# A helical minibinder against FliJ

The starting design is a 75-residue minibinder that lays two helices against a helical face of the flagellar protein FliJ. Every structure and binding outcome here is a prediction, with no affinity measurement behind it.

Target sequence: MASRSQLETLIDLAQRETDDAAKRLGAALKAVDDSQQKLDMLANYREDYAQRFQATMADGMTPMAYRNFQAFMGKLDSAILGQQEVVNFARVRSDQEKTAWQAAERKRMSYTTLDTRAQEHALKLENKRDQKAMDEHAARQAYYKR

Starting design: SDEDKREVFRRLARIIIRDFRRRLRRADDPDAIAFIKADFRADLQYLRGMFEGSGVFGDDELRDELRRITRRALA

Here is the predicted structure of the unmutated complex.
């Protein structure tokens, strides 16, 4: 069974581990947000390009212009697919960091619970000792007053 | 954000350069090479149009970036 001093050390170490995990999780969540913003931006560019393509086609379009629009659309789609993989990776990473943070937090809470129980037990023993001393003092006073 | 727009620009630039180089490696006649170069120029015009007036690049800065892309593609 861990001593009170060992529990305090374990709590301090677990707090450091939890803080480190929280920093990693925060960074991972920022990476998800940043990568998603880039994907949204690419999607907006694609929508604008598609609208311009439809407008140009309605006015009449040369075969070369049609080919150039289609080729660039393909490259834009390629960029979107690549950015989607970045978002997917960032989300997997954030899930891993969240799991790590939750594990660190559960460990910290378990040590805190054990420390609280140890403190309550120590206080109970001290109260029992004090009550015994008070009872002995009262008995001694009664004996000598007789 | 402005840095996000710059990263999108760089991603598209890398795709354009990679495609150009890949096609040039496989090309073995002057007509194919000329066609590939024309496609590359068209891609750069669309990239320019996408970022022209965006506020991220000044006109001179965008021109310099497009020239840098051309130099990297031909290196």
């Amino acid at each position: 069974m861990a001593s009170r001093s060992q529990l305090e050390t374990l709590i301090d170490l677990a707090q450091r581990e939890t803080d480190d995990a929280a920093k990693r999780l925060g960074a991972a969540l920022k990476a998800v947000d940043d990568s998603q913003q880039k994907l949204d931006m690419l999607a907006n560019y694609r929508e604008d390009y598609a609208q311009r393509f439809q407008a140009t086609m309605a006015d009449g379009m040369t075969p070369m212009a049609y080919r150039n629009f289609q080729a660039f659309m393909g490259k834009l789609d390629s960029a979107i697919l690549g950015q989607q993989e970045v978002v997917n990776f960032a989300r997997v990473r954030s899930d891993q960091e969240k799991t790590a943070w939750q594990a660190a937090e559960r460990k910290r809470m378990s040590y805190t619970t054990l420390d609280t129980r140890a403190q309550e037990h120590a206080l109970k023993l001290e109260n029992k000792r004090d009550q015994k001393a008070m009872d002995e003092h009262a008995a001694r006073q009664a004996y000598y007053k007789r | 954000s402005d840095e996000d727009k710059r990263e999108v620009f760089r991603r598209l630039a890398r795709i354009i350069i990679r495609d150009f180089r890949r096609r040039l490696r496989r090309a073995d006649d002057p007509d194919a090479i000329a066609f590939i170069k024309a496609d590359f120029r068209a891609d750069l015009q669309y990239l320019r149009g996408m970022f022209e007036g965006s506020g991220v690049f000044g006109d001179d800065e965008l021109r310099d970036e497009l020239r840098r892309i051309t130099r990297r593609a031909l290196a």

Residues belong to the binder unless marked as the target's. On helix 1, V8 nestles against target M41, L42 and Y45, while R11 hydrogen-bonds to target Q83. On helix 2, Y46, M50 and F51 cover an aromatic patch that includes target Y45, Y49 and F72. D19 and D43 form salt bridges with target K75.

## The helix 1 edge and the central face

Round 1 makes K5H, which is expected to give a stronger binder. Histidine keeps lysine's contact with target M41 and also rests against target Y45, forming a hydrogen bond. A compact polar ring probably suits this tyrosine better than a flexible charged chain. K5H becomes the running best.

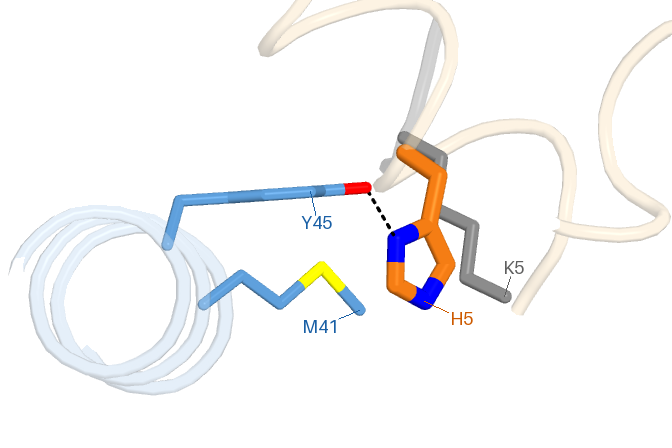
K5H beside target M41 and Y45, with the old side chain gray, the new one orange and target residues blue. Throughout, dashed lines are the polar contacts of just the one model drawn; the text goes by what most predictions agree on, which may be fewer bonds.

In round 2, R11S+D43M+L47V is predicted to be severely damaging, and no reliable binding pose emerges. Methionine cannot reproduce D43's salt bridge to target K75, and serine is probably too short to reach target Q83, but neither mutation is tested alone.

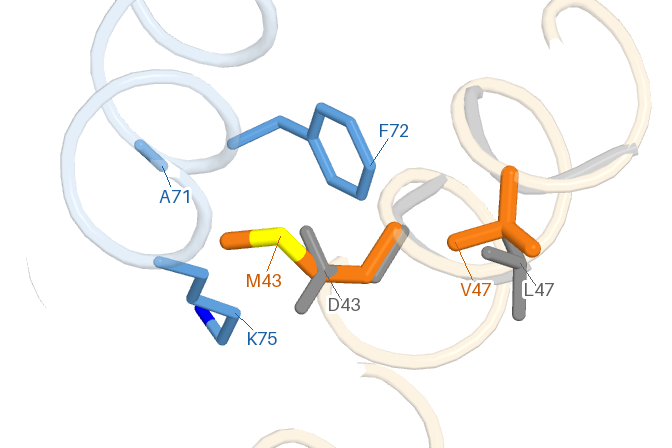
D43M and L47V laid onto the earlier pose, with target A71, F72 and K75.

Round 3, R11A+L47V+F51H, is expected to be a far weaker binder and cannot be placed with confidence. Alanine lacks the group that bonded to target Q83, while the other mutations may thin the hydrophobic cover on target F72 and Y45.

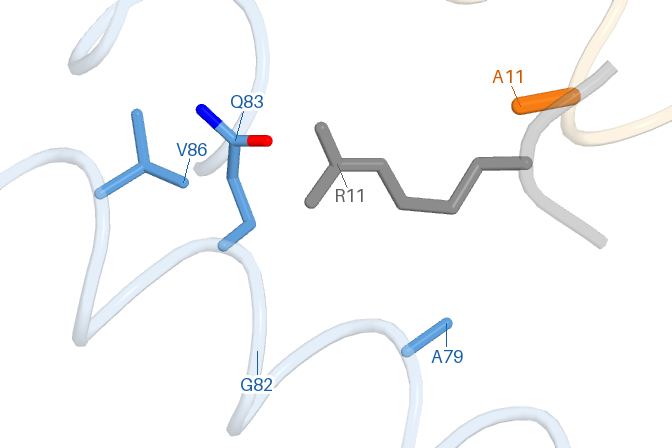
R11A with target A79, G82, Q83 and V86.

## The aromatic patch and target K75

Round 4 tries R6Q+Y46N, predicted to be advantageous. Asparagine gives up tyrosine's contacts with target N68 and F69, stays against target Y49 and F72, and adds a hydrogen bond to that tyrosine. Position 6 has no lasting target contact in either form, so N46 is the likelier contributor, though it is not isolated. Both mutations are carried forward.

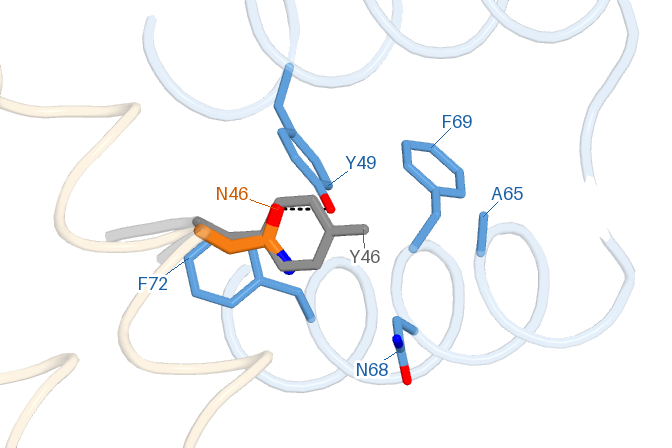
Y46N among target Y49, N68, F69 and F72.

I16W, in round 5, is predicted to be highly damaging. Isoleucine lay against target K75, whereas the tryptophan variant has no dependable pose. The large ring may simply not fit there.

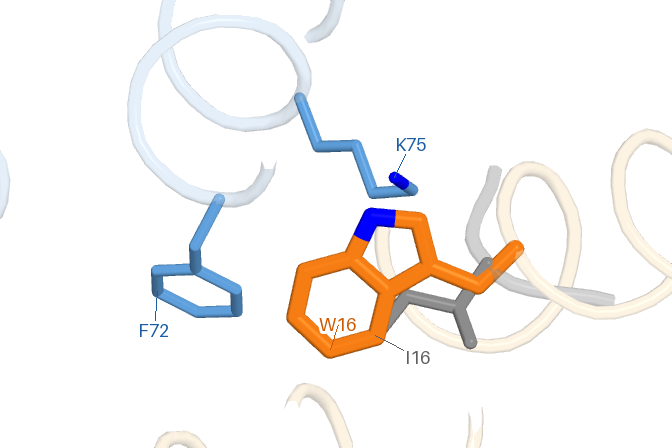
I16W superimposed on the earlier pose, with target F72 and K75.

Round 6 makes N46I, predicted to be tolerated without gain, so N46 stays. Isoleucine loses the hydrogen bond to target Y49 but touches target Y49, N68 and F72. Nonpolar contact may compensate for the missing bond.

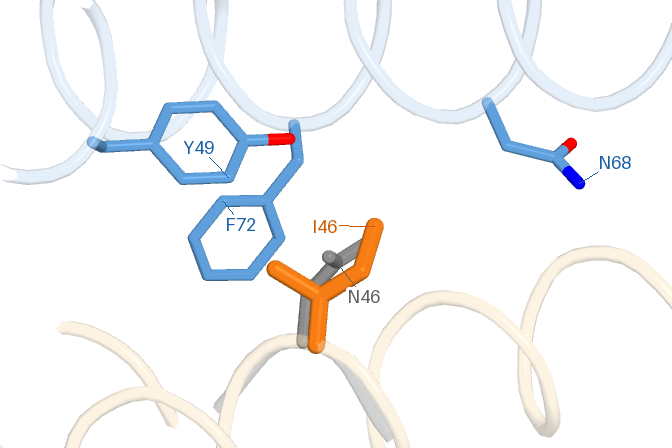
N46I with target Y49, N68 and F72.

With F35E+D43E+F51V, round 7 is expected to yield a much weaker binder, and its placement is uncertain. The rings that met target M64, R67 and Y45 are gone. Glutamate preserves the charge at position 43, though its extra length might misalign the bridge to target K75.

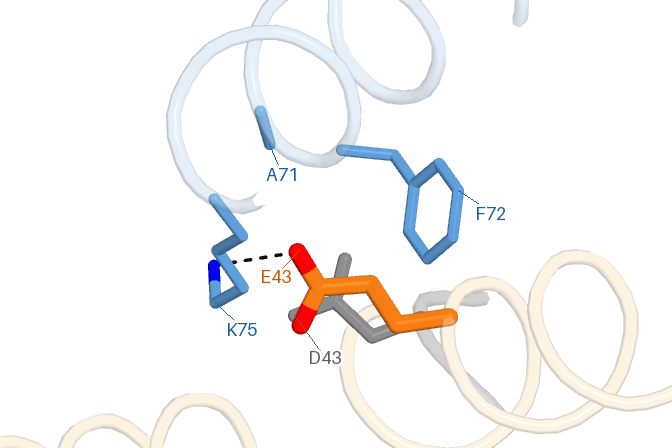
D43E near target A71, F72 and K75.

Round 8 combines I16V+D43N+L47V and is predicted to be very damaging. N43 and V47 touch target F72, but the salt bridge from position 43 to target K75 disappears, and V16 only grazes that lysine. A looser hold on the lysine plausibly explains the decline.

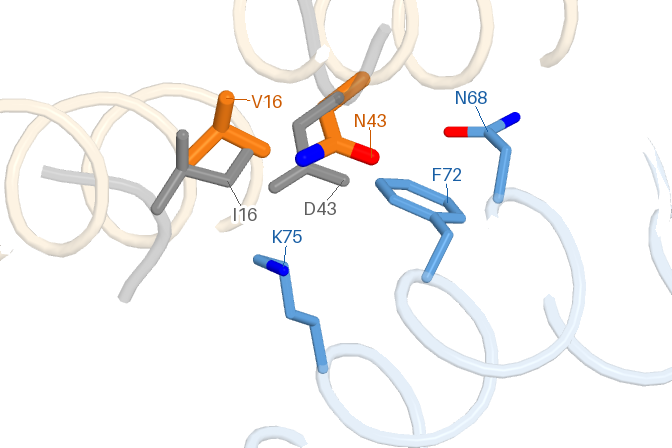
D43N and I16V with target N68, F72 and K75.

## Helix ends and the hydrophobic middle

Round 9, D4Q+I15V+M50L, is expected to be a stronger binder. Where aspartate only touched target M41, Q4 also meets target K38 and hydrogen-bonds to target D34 and Q37. V15 keeps isoleucine's partners, and L50 stays on target Y45 and F72 while leaving target L76. No single mutation can take the credit, and all three enter the running best.

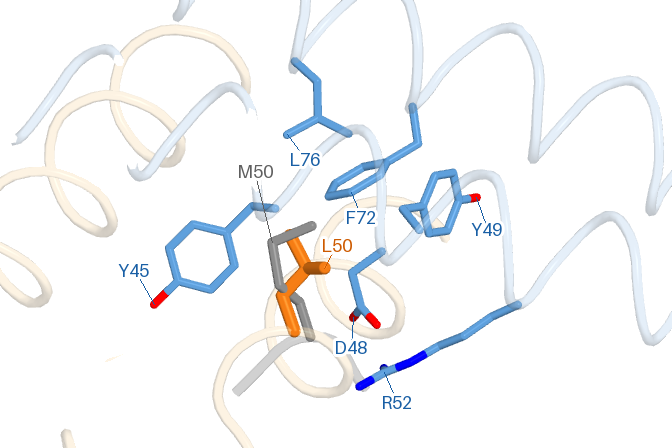
M50L among target Y45, Y49, F72 and L76.

In round 10, L47M+F51M is predicted to be neutral and is not kept. M47 still meets target F72. Both M51 and H5 lose their packing against target Y45, but F9 gains contact there, perhaps offsetting the loss.

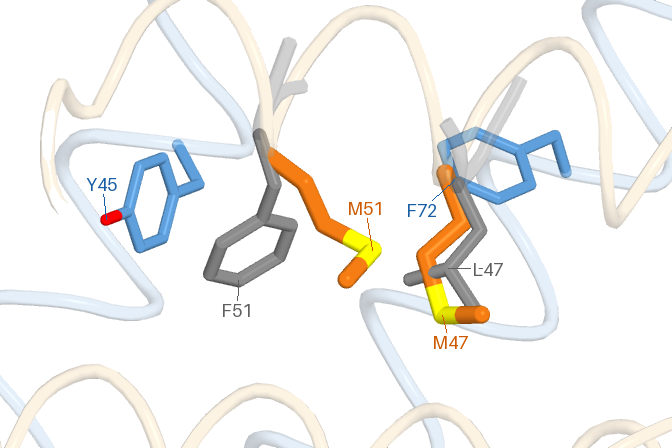
L47M and F51M with target Y45 and F72.

Q4D+L12I, in round 11, leaves expected binding about level, and the running best stands. Aspartate forfeits the hydrogen bonds to target D34 and Q37, while I12 trades target K75 for target L42 and F72. Either those bonds matter little or the new hydrophobic contacts balance them.

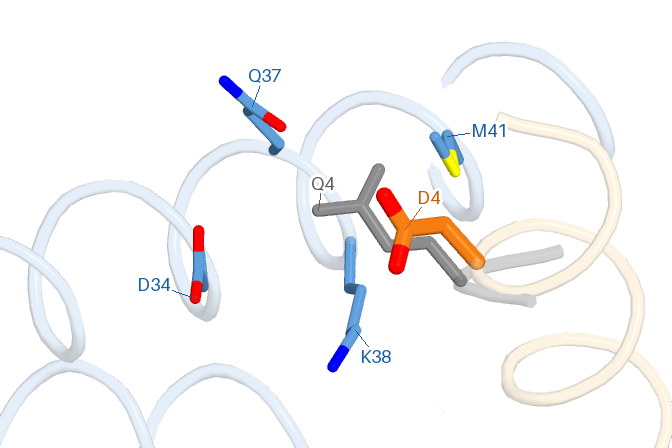
Q4D beside target D34, Q37, K38 and M41.

Round 12 tries F35R+N46Y, which is predicted to be tolerated but is not adopted. R35 puts a positive charge near target R67, and tyrosine regains target N68 and F69 while losing the hydrogen bond to target Y49. This cautions against treating asparagine as essential at position 46.

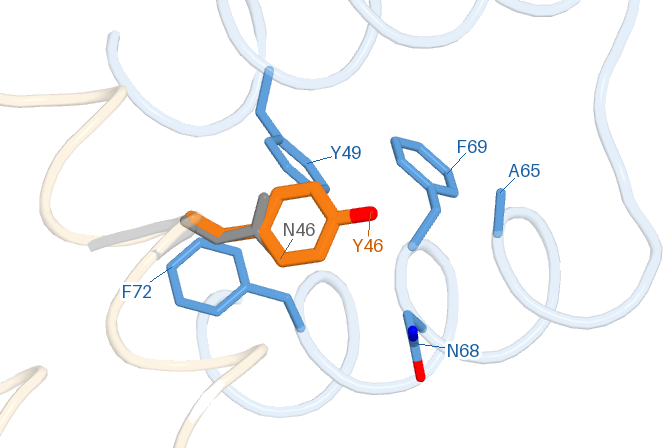
N46Y among target Y49, N68, F69 and F72.

For round 13, L12V+F35L is expected to bind about as well as the running best, which remains in place. Valine keeps target L76 and exchanges target K75 for target F72. Leucine still lies against target R67, suggesting that this contact needs no aromatic ring.

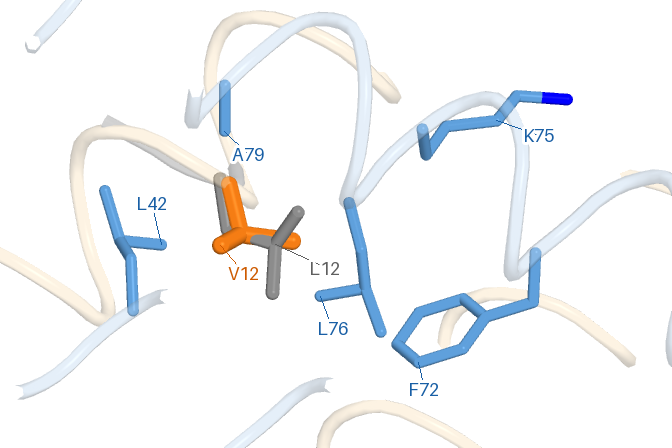
L12V with target F72, K75 and L76.

Round 14, R11L+L12Y+F35Y, is expected to be a weaker binder. L11 abandons target A79, G82 and Q83 for target K38 and L42. Y12 hydrogen-bonds to the backbone of target L42, and Y35 to target R67. These additions apparently fail to repay the lost bonds from R11 to target Q83 and from Q4 to target D34.

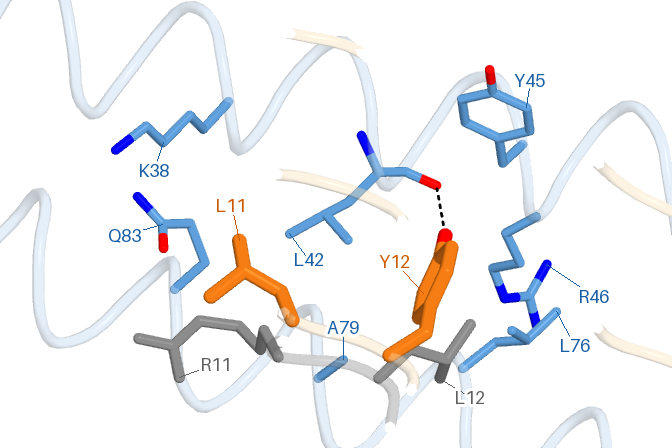
L12Y and R11L with target K38, L42, Y45, L76, A79 and Q83.

## Charges around the aromatic patch and rim

Round 15 makes Q4K, predicted to be tolerated with no advantage, so Q4 stays. A salt bridge to target D34 replaces glutamine's hydrogen bonds. At this edge, competition from water may leave the two arrangements similar in value.

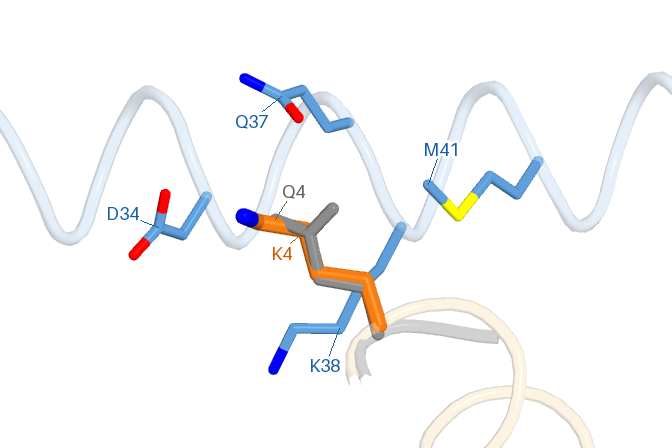
Q4K beside target D34, Q37, K38 and M41.

In round 16, D19L+R23M+N46E is predicted to be severely damaging, leaving no trustworthy pose. Methionine removes a positive charge near target K75, but leucine eliminates D19's salt bridge to it. Glutamate also brings charge to a position facing target Y49 and F72, which may add to the cost.

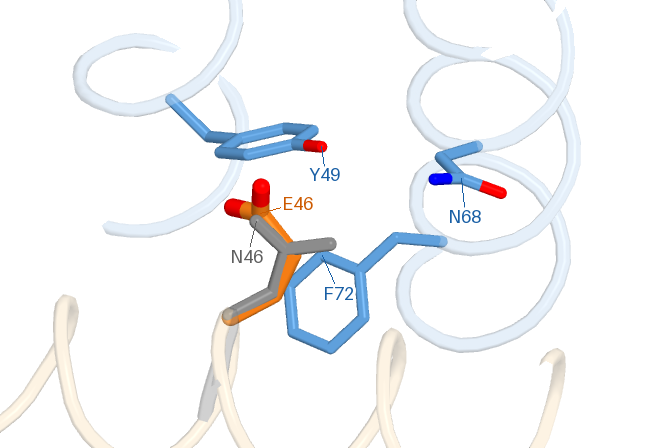
N46E laid onto the earlier pose, with target Y49, N68 and F72.

D39H, in round 17, makes little difference to predicted binding and is set aside. The salt bridge to target R67 gives way to a hydrogen bond with target K75, while D43 and L47 slip off target F72. The original bridge appears replaceable.

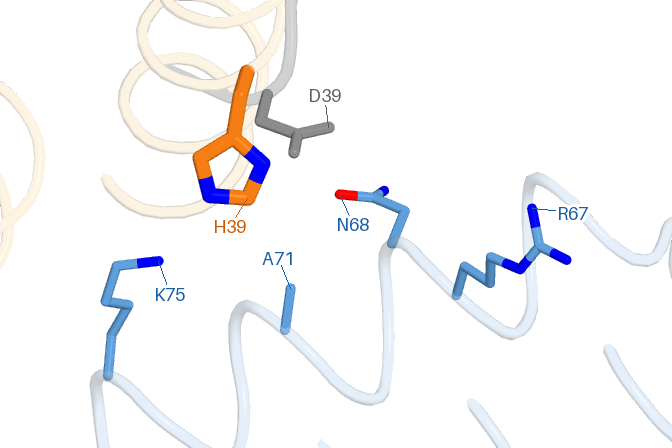
D39H with target R67, N68, A71 and K75.

Round 18 combines Q4H+N46E+L50E, expected to give a far weaker binder. H4 retains only target M41, and H5 loses target M41 and Y45. E46 hydrogen-bonds to target Y49, while E50 bonds to target Y45 and pairs with target R52. Stripping water from these carboxylates beside target F72 may cost more than their bonds return.

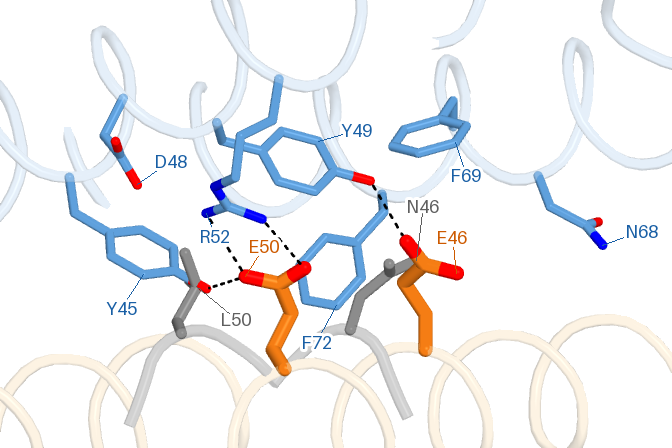
L50E and N46E among target Y45, Y49, R52 and F72.

Round 19 tries E7S+L47V, predicted to be tolerated without displacing the running best. Serine replaces the salt bridge to target K38 with a hydrogen bond, and valine still reaches target F72. This suggests that the earlier losses involving L47V owe more to its companion mutations, although the background differs.

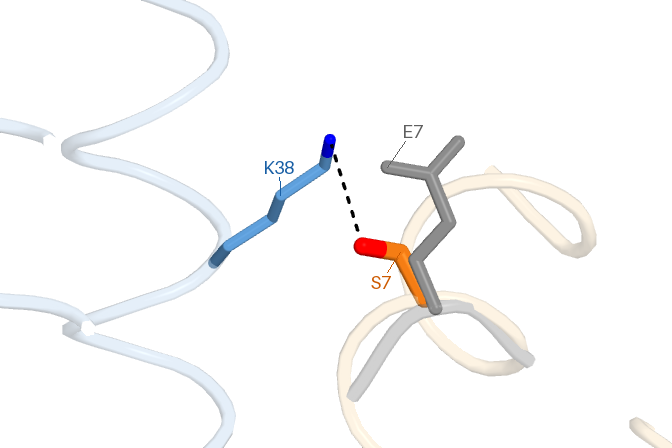
E7S beside target K38.

## The whole interface

The overall best is the round 9 design, carrying D4Q+K5H+R6Q+I15V+Y46N+M50L. It is expected to be a far stronger binder than the start, and its interface is modelled with confidence.

Final design: SDEQHQEVFRRLARVIIRDFRRRLRRADDPDAIAFIKADFRADLQNLRGLFEGSGVFGDDELRDELRRITRRALA

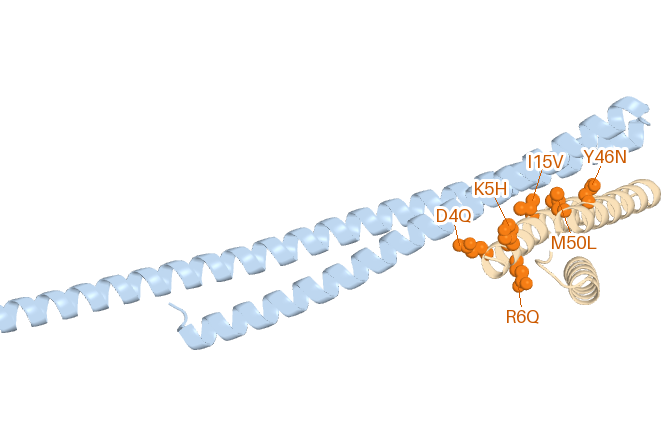
The final complex, with the target pale blue, the binder pale orange and side chains that differ from the start as orange spheres.

The predictions favor a binder that surrounds target K75 with aspartates at 19 and 43 and isoleucine at 16, while R11 reaches target Q83. Every variant altering these positions fares worse, though only I16W is tested alone. Near target Y45 and F72, they favor histidine at 5 and hydrophobic side chains at 47 and 50, with V8 an unvaried contact nearby. Position 46 accepts uncharged residues as different as asparagine, isoleucine and tyrosine, and position 12 accepts leucine, isoleucine or valine. Positions 4, 7, 35 and 39 are more forgiving.

The changes to avoid, as modelled, are a bulky ring at 16 and, on the evidence of combined mutations, replacing R11, disturbing the aspartates around target K75, or pressing glutamates against the aromatic patch.